Side-chain changes in a minibinder against human protocadherin beta-9

The starting design is an 81-residue helical minibinder that lays helices 1 and 4 against a cadherin domain of human protocadherin beta-9.

Target sequence: MVLKISENTAEGTAFRLERAQDPDEGHNSIQNYTISSNSFFHIKISGSDEGMIYPELVLDKALDREEQEELSLTLTALDGGSPSRSGTSTIRIVVLDVNDNVPQF

Starting binder sequence: SRERRRIKEQLIENLRMTMEAHPEVFPPEDVRRFVELSRRATIEEIERLAERMLKKYPNRNSESNWRFHISFAKRKLAALQ

Co-folded model of the target and the binder:
């Protein structure tokens, strides 16, 4: 999964992520999402009235393309089974340069 | 009453699972105590216990997950009539 995010993106901006697919067609829905340790993002959980949860990636610290052009993060989804099972996927964050609008006369 | 107990037990399990996903944040002894106290508690008391845990061990992922599950459990209880 690739997210392209401009370096001028405001802190607090949320990006909705794809839900993990249930690897088993059983009764165990996804109950949580976690993300690998990093300085820039955290996961926020939201959900539907039916109890289905969705992960959102929230920017905590401004991006700087000159410092870091890309980040690779691991998203982990945990189901409510006994024992709980998990699936992982990779989120590739590509930091886009800020386009300066040069005035044209 | 059986259904009410089942909703509460499911909530407690979801909160426990969330803390265990972050063992670097939540000490296992504190998690066990939270579960123990929660089994004797109302949903509203569980909400207060959870708030206290997050104040002691802040974690934004756990907070958003817990808010969802507590709210969902409250809605399920309200729907029992």
């Amino acid at each position: 999964m690739v997210l392209k995010i401009s370096e001028n993106t405001a802190e607090g901006t949320a990006f909705r992520l794809e839900r993990a697919q249930d690897p088993d067609e059983g009764h165990n829905s996804i109950q949580n999402y976690t993300i690998s340790s990093n300085s820039f993002f955290h996961i926020k959980i939201s959900g539907s009235d039916e109890g289905m949860i969705y992960p959102e990636l929230v920017l905590d610290k401004a991006l700087d393309r000159e410092e870091q052009e890309e980040l690779s993060l691991t998203l982990t989804a945990l189901d409510g089974g006994s024992p709980s099972r998990s699936g992982t996927s990779t989120i590739r964050i590509v930091v886009l340069d800020v386009n300066d609008n040069v005035p044209q006369f | 009453s059986r259904e009410r107990r089942r909703i509460k037990e499911q909530l407690i399990e979801n909160l426990r699972m969330t803390m265990e996903a972050h063992p670097e944040v939540f000490p296992p002894e504190d998690v066990r105590r939270f579960v123990e106290l929660s089994r004797r508690a109302t949903i509203e008391e569980i909400e207060r216990l959870a708030e206290r845990m997050l104040k002691k061990y802040p974690n934004r992922n756990s907070e958003s997950n817990w808010r969802f599950h507590i709210s969902f459990a409250k809605r399920k209880l309200a729907a029992l009539q």

On helix 1, binder N14 and M17 meet target Q31, and binder H22 in the following loop rests on target T34. Helix 4 runs from a salt bridge between binder R60 and target D60, past the target strand carrying I45, to binder F68 and F72 near target G51. All structures and effects on binding described here are computed predictions, not measurements.

The first design makes the change M17W in helix 1, where the methionine lies against target Q31. The predicted binding outcome, relative to the start, is a large gain, and this design becomes the current lead. The pose shifts, and the tryptophan covers target N32, Y33 and T34 on one strand and T76, A77 and L78 on another. Its broad, rigid ring probably buries a surface that methionine cannot span.

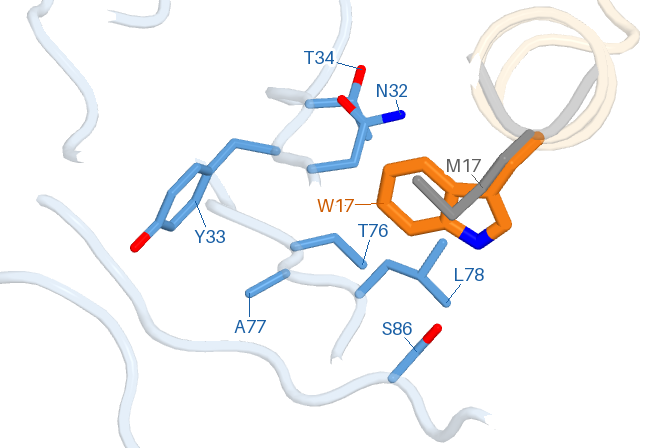
M17W near target N32, T34 and L78, with the old binder laid onto the new pose, the old side chain gray, the new one orange and target residues blue. Dashes in these pictures mark polar contacts in a single prediction; only those that persist from model to model count as bonds in the text.

The next design combines Q10L, N14Y and E24A, replacing residues that hydrogen-bond to target Q31, N32 and S37, respectively. The modelled interaction is greatly weakened, and the changes are dropped. No reliable pose emerges. Losing polar partners along the interface is a plausible cause, though the effects cannot be separated.

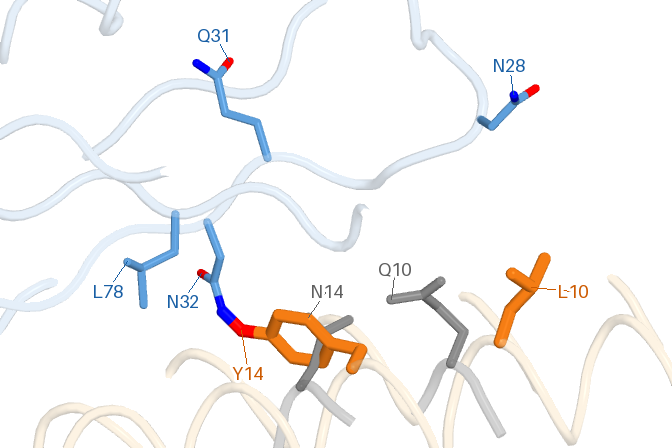
N14Y and Q10L beside target N28, Q31, N32 and L78.

Q10K, R39E and K76R follow; of the old residues, only Q10 has a steady target partner, Q31. The predicted binding verdict is favorable, and all three changes carry forward. Binder K10 now leans on Q31, while binder E13 and N61 gain hydrogen bonds to target S84 and T34. E39 and R76 make no lasting contact, so the lysine is the likeliest contributor, although it is not tested alone.

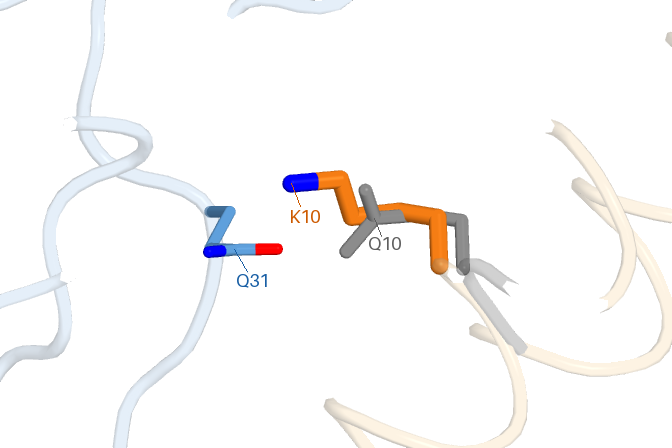
Q10K beside target Q31.

Another design joins E9R, E13S and F72I. Binder E9 has no regular partner, E13 hydrogen-bonds to target S84, and F72 grazes target G51. This variant is predicted to perform far worse than the current lead. I72 reaches target D49, but neither R9 nor S13 holds a contact, and binder K10, N14 and W17 each lose an interaction. Serine may be too short to replace the glutamate, loosening helix 1.

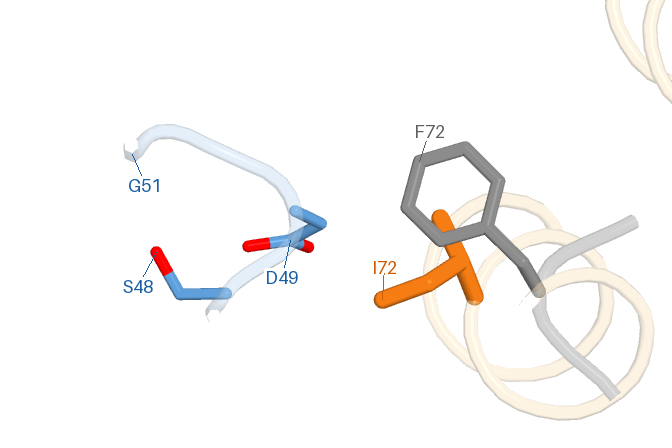
F72I with target S48, D49 and G51.

F72I is then paired with N61E and S62F. Binder N61 hydrogen-bonds to target T34 and the backbone of I43, while S62 has no stable contact. The computed outcome against the current lead is a gain in binding, and all three changes are kept. E61 lies on T34 and bonds to the backbone of target I35 and I43, I72 rests on target S48 and D49, and F62 remains free. On helix 1, K10 moves to the backbone of target G80 and G81, and E13 gains a bond to target Q31. Glutamate's extra reach may help it bridge the strands. Since F72I appears in both a loss and a gain, its own effect is unclear.

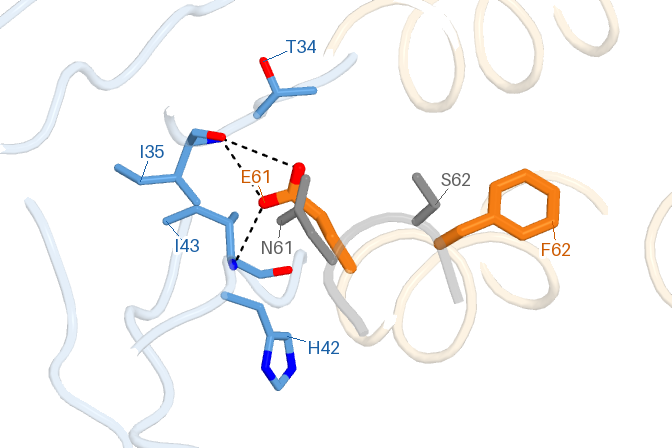
N61E and S62F with target T34, I35, H42 and I43.

The next changes are H22I, E61D and S64A. Binder H22 hydrogen-bonds to target S37, E61 to the strand backbones, and S64 to target H42. The predicted interaction is much weaker, so the lead stands. The binder cannot be placed with confidence. Isoleucine and alanine lack hydrogen-bonding side chains, and aspartate is shorter than glutamate, so any of the three could contribute.

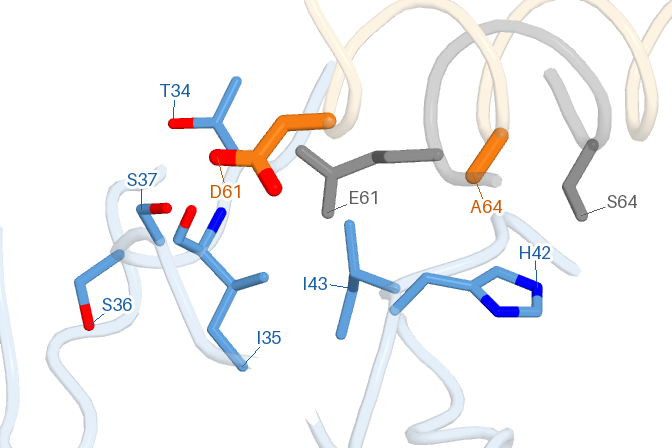
E61D and S64A near target T34, I35, H42 and I43.

W17M and E61N restore two starting residues, alongside I70L. Binder W17 covers the target patch around T34 and L78, E61 bridges target I35 and I43, and I70 has no steady contact. The computed verdict on binding is strongly unfavorable. In a shifted pose, M17 touches only target Q31 and G80, N61 keeps just the I43 backbone bond, and binder K10 loses its hold. This agrees with the benefit of M17W alone, though E61N may add to the loss.

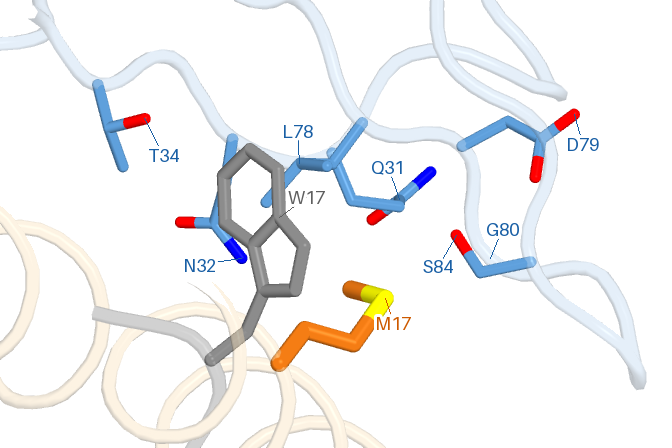
W17M among target Q31, N32, T34, L78 and G80.

K10T, W17T and T18L all fall on helix 1, where K10 bonds to target G80 and G81, W17 spans the strands, and T18 bonds to target N32. The variant is expected to bind far worse than the current lead. T10 only brushes target Q31, T17 retains target L78 alone, and L18 touches N32 without a hydrogen bond. Threonine appears too small to replace either long side chain.

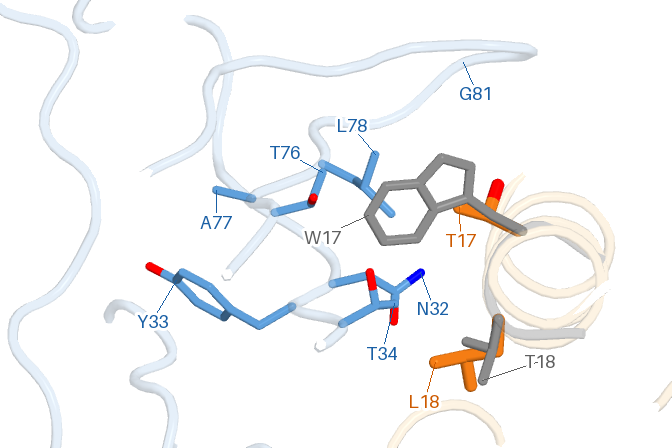
W17T and T18L with target N32, Y33, T34 and L78.

K10L alone replaces the lysine that bonds to the backbone of target G80 and G81. Measured against the current lead, the predicted outcome is a large loss of binding. Leucine finds no lasting contact, and binder E13 and N14 lose hydrogen bonds to target Q31 and N32. A new salt bridge from binder R75 to target D49 does not compensate. The lysine's amino group probably ties down the loop's carbonyls and steadies helix 1, which a hydrocarbon side chain cannot do.

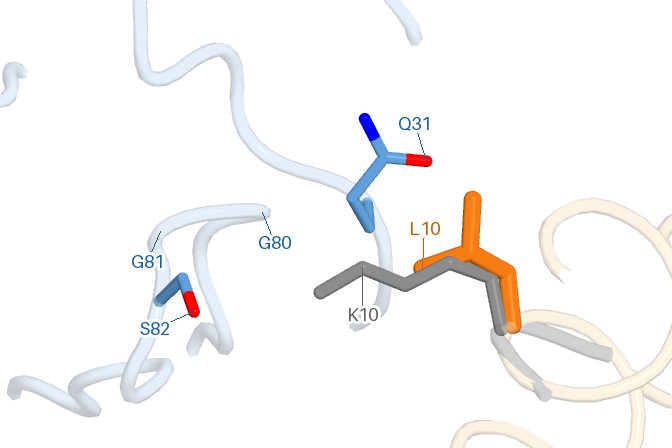
K10L beside target Q31, G80, G81 and S82.

L37A shortens a helix 2 residue that has no regular contact with the target. The modelled interaction is essentially preserved, and the lead keeps L37. Alanine also makes no contact, so this position probably matters little to the interface.

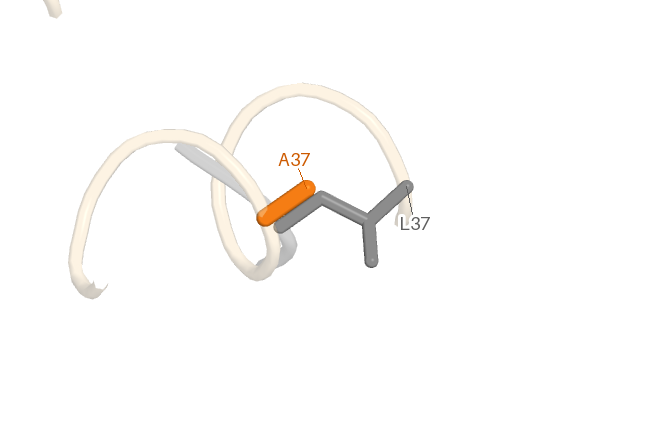
L37A, with no target residue close enough to be drawn.

E13R, W17R and E61N alter the binder's partner for target Q31 and S84, its strand-covering ring, and its bridge between target I35 and I43. The predicted binding verdict is sharply unfavorable. The pose moves: R13 skims target G80, R17 turns to target S84 and the D79 backbone, and N61 meets target H42 and I43. A flexible, charged arginine seems a poor substitute for tryptophan, although the other changes may share responsibility.

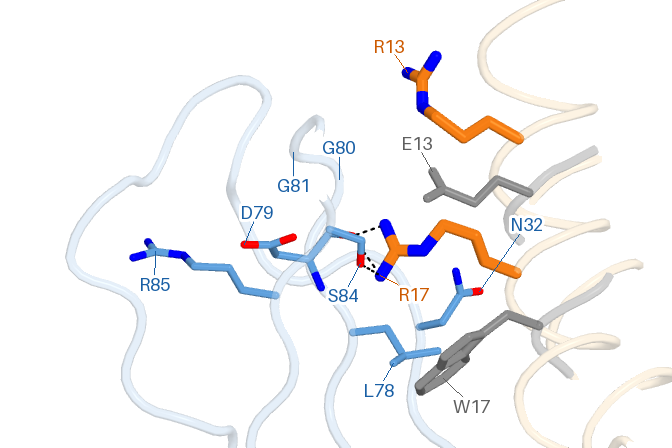
W17R and E13R near target L78, D79, G80 and S84.

A further design carries H22N, E61I and F68Y. Binder H22 bonds to target S37, E61 bonds to the strand backbones, and F68 nestles against target I45, S46, G47 and I53. It is predicted to perform much worse than the current lead. Without a dependable pose the cause is uncertain, but isoleucine cannot make glutamate's hydrogen bonds, and tyrosine adds a hydroxyl at a largely nonpolar site.

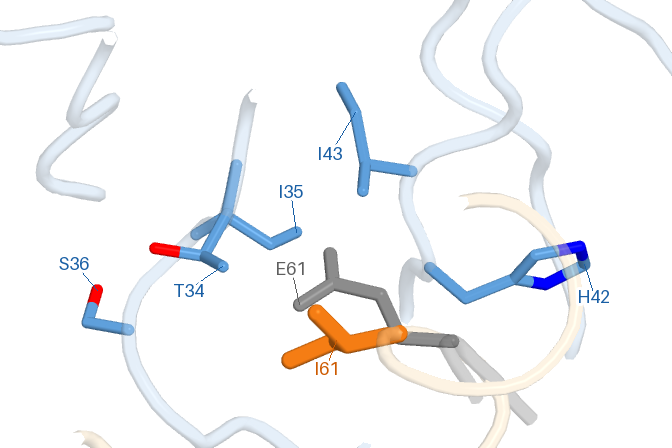
E61I with target T34, I35, H42 and I43.

K10R, W17R and E61N change the residues facing the target's G80 loop, its L78 patch and its I35 and I43 backbones. The computed binding outcome is a large loss relative to the current lead. No well-defined complex results. W17R and E61N also occur together in an earlier loss, so little can be inferred about arginine at position 10.

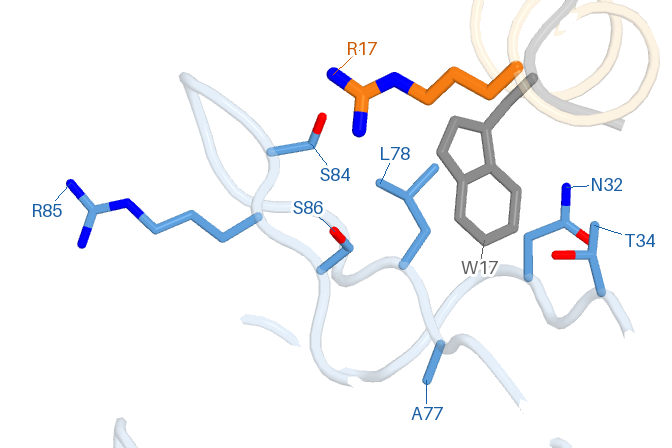
W17R, with the variant laid onto the earlier design's pose, near target N32, T34, L78 and S84.

Next come A21L, E24N and H69N. Binder A21 sits against target T34, while E24 and H69 hydrogen-bond to target S37 and N32. The interaction is predicted to be severely weakened. The binder's placement is too uncertain to show new contacts. Leucine might crowd T34, or the shorter asparagines might fall short of their partners.

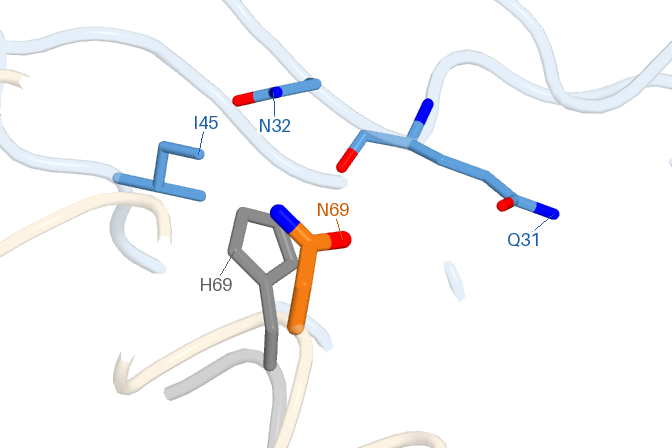
H69N beside target Q31, N32 and I45.

N14L, T18Y and H69S replace residues that all hydrogen-bond to target N32, with N14 also engaging target Q31. The modelled verdict on binding is heavily unfavorable. No trustworthy pose is found. Dismantling the polar network around N32 is a likely explanation, and the tyrosine's bulk may compound it.

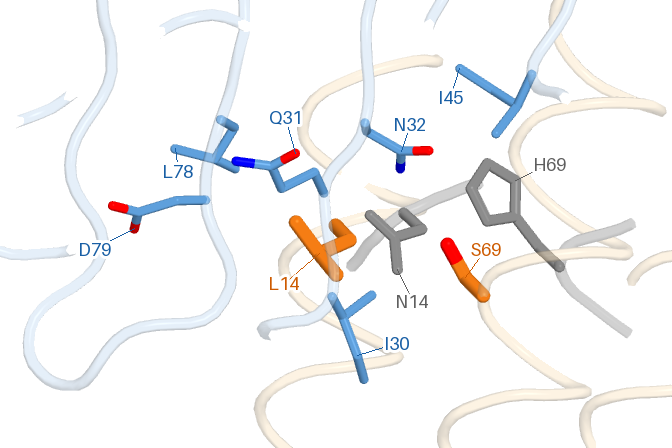
N14L and H69S near target Q31, N32, I45 and L78.

E61D, N65Y and I72M lie along helix 4. Binder E61 bonds to the backbone of target I35 and I43, N65 bonds to that of target I43 and I45, and I72 touches target S48 and D49. The variant is expected to perform far worse than the current lead. It has no settled pose to explain the result. Aspartate may lack the necessary reach, and tyrosine may not fit where asparagine lies close to the strand.

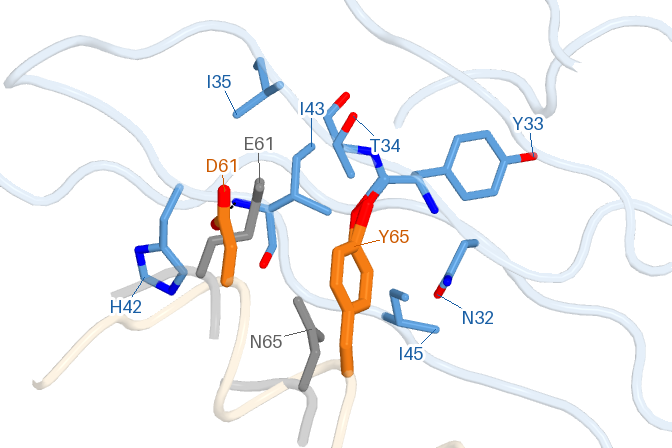
N65Y and E61D with target T34, I35, I43 and I45.

The best design overall is the fifth, carrying Q10K, M17W, R39E, N61E, S62F, F72I and K76R. It has a confidently modelled interface and is predicted to bind far better than the start.

Final binder sequence: SRERRRIKEKLIENLRWTMEAHPEVFPPEDVRRFVELSERATIEEIERLAERMLKKYPNREFESNWRFHISIAKRRLAALQ

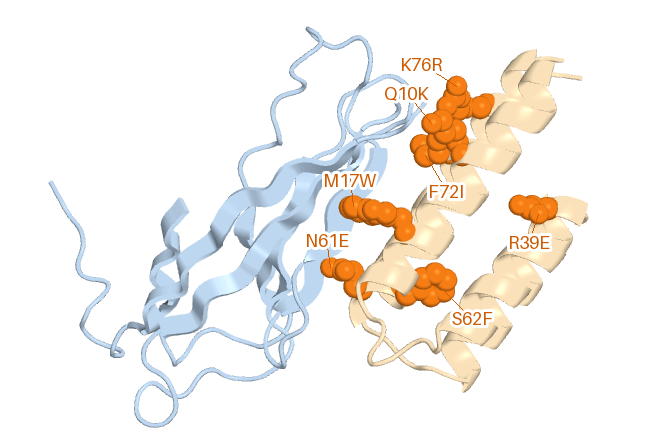
The whole final complex, with the target pale blue, the binder pale orange and side chains that differ from the start as orange spheres.

Against this target, the predictions favor a large aromatic ring at binder position 17, spanning the strands that carry target T34 and L78, and a long hydrogen-bond donor such as lysine at position 10, reaching the backbone of target G80 and G81. Single changes support both preferences. Grouped changes suggest keeping binder E13 for target Q31 and S84, the polar N14, T18 and H69 around target N32, a small A21 against target T34, and H22 and E24 beside target S37.

On helix 4, also on grouped evidence, the predictions favor glutamate at 61 and asparagine at 65 for the target's exposed strand backbone, with nonpolar F68 against target I45 and I53. They disfavor smaller or charged residues at 17, leucine at 10, and combinations that shorten the hydrogen-bonding side chains or exchange them for hydrophobic ones. Trimming position 37, away from the interface, offers no predicted benefit.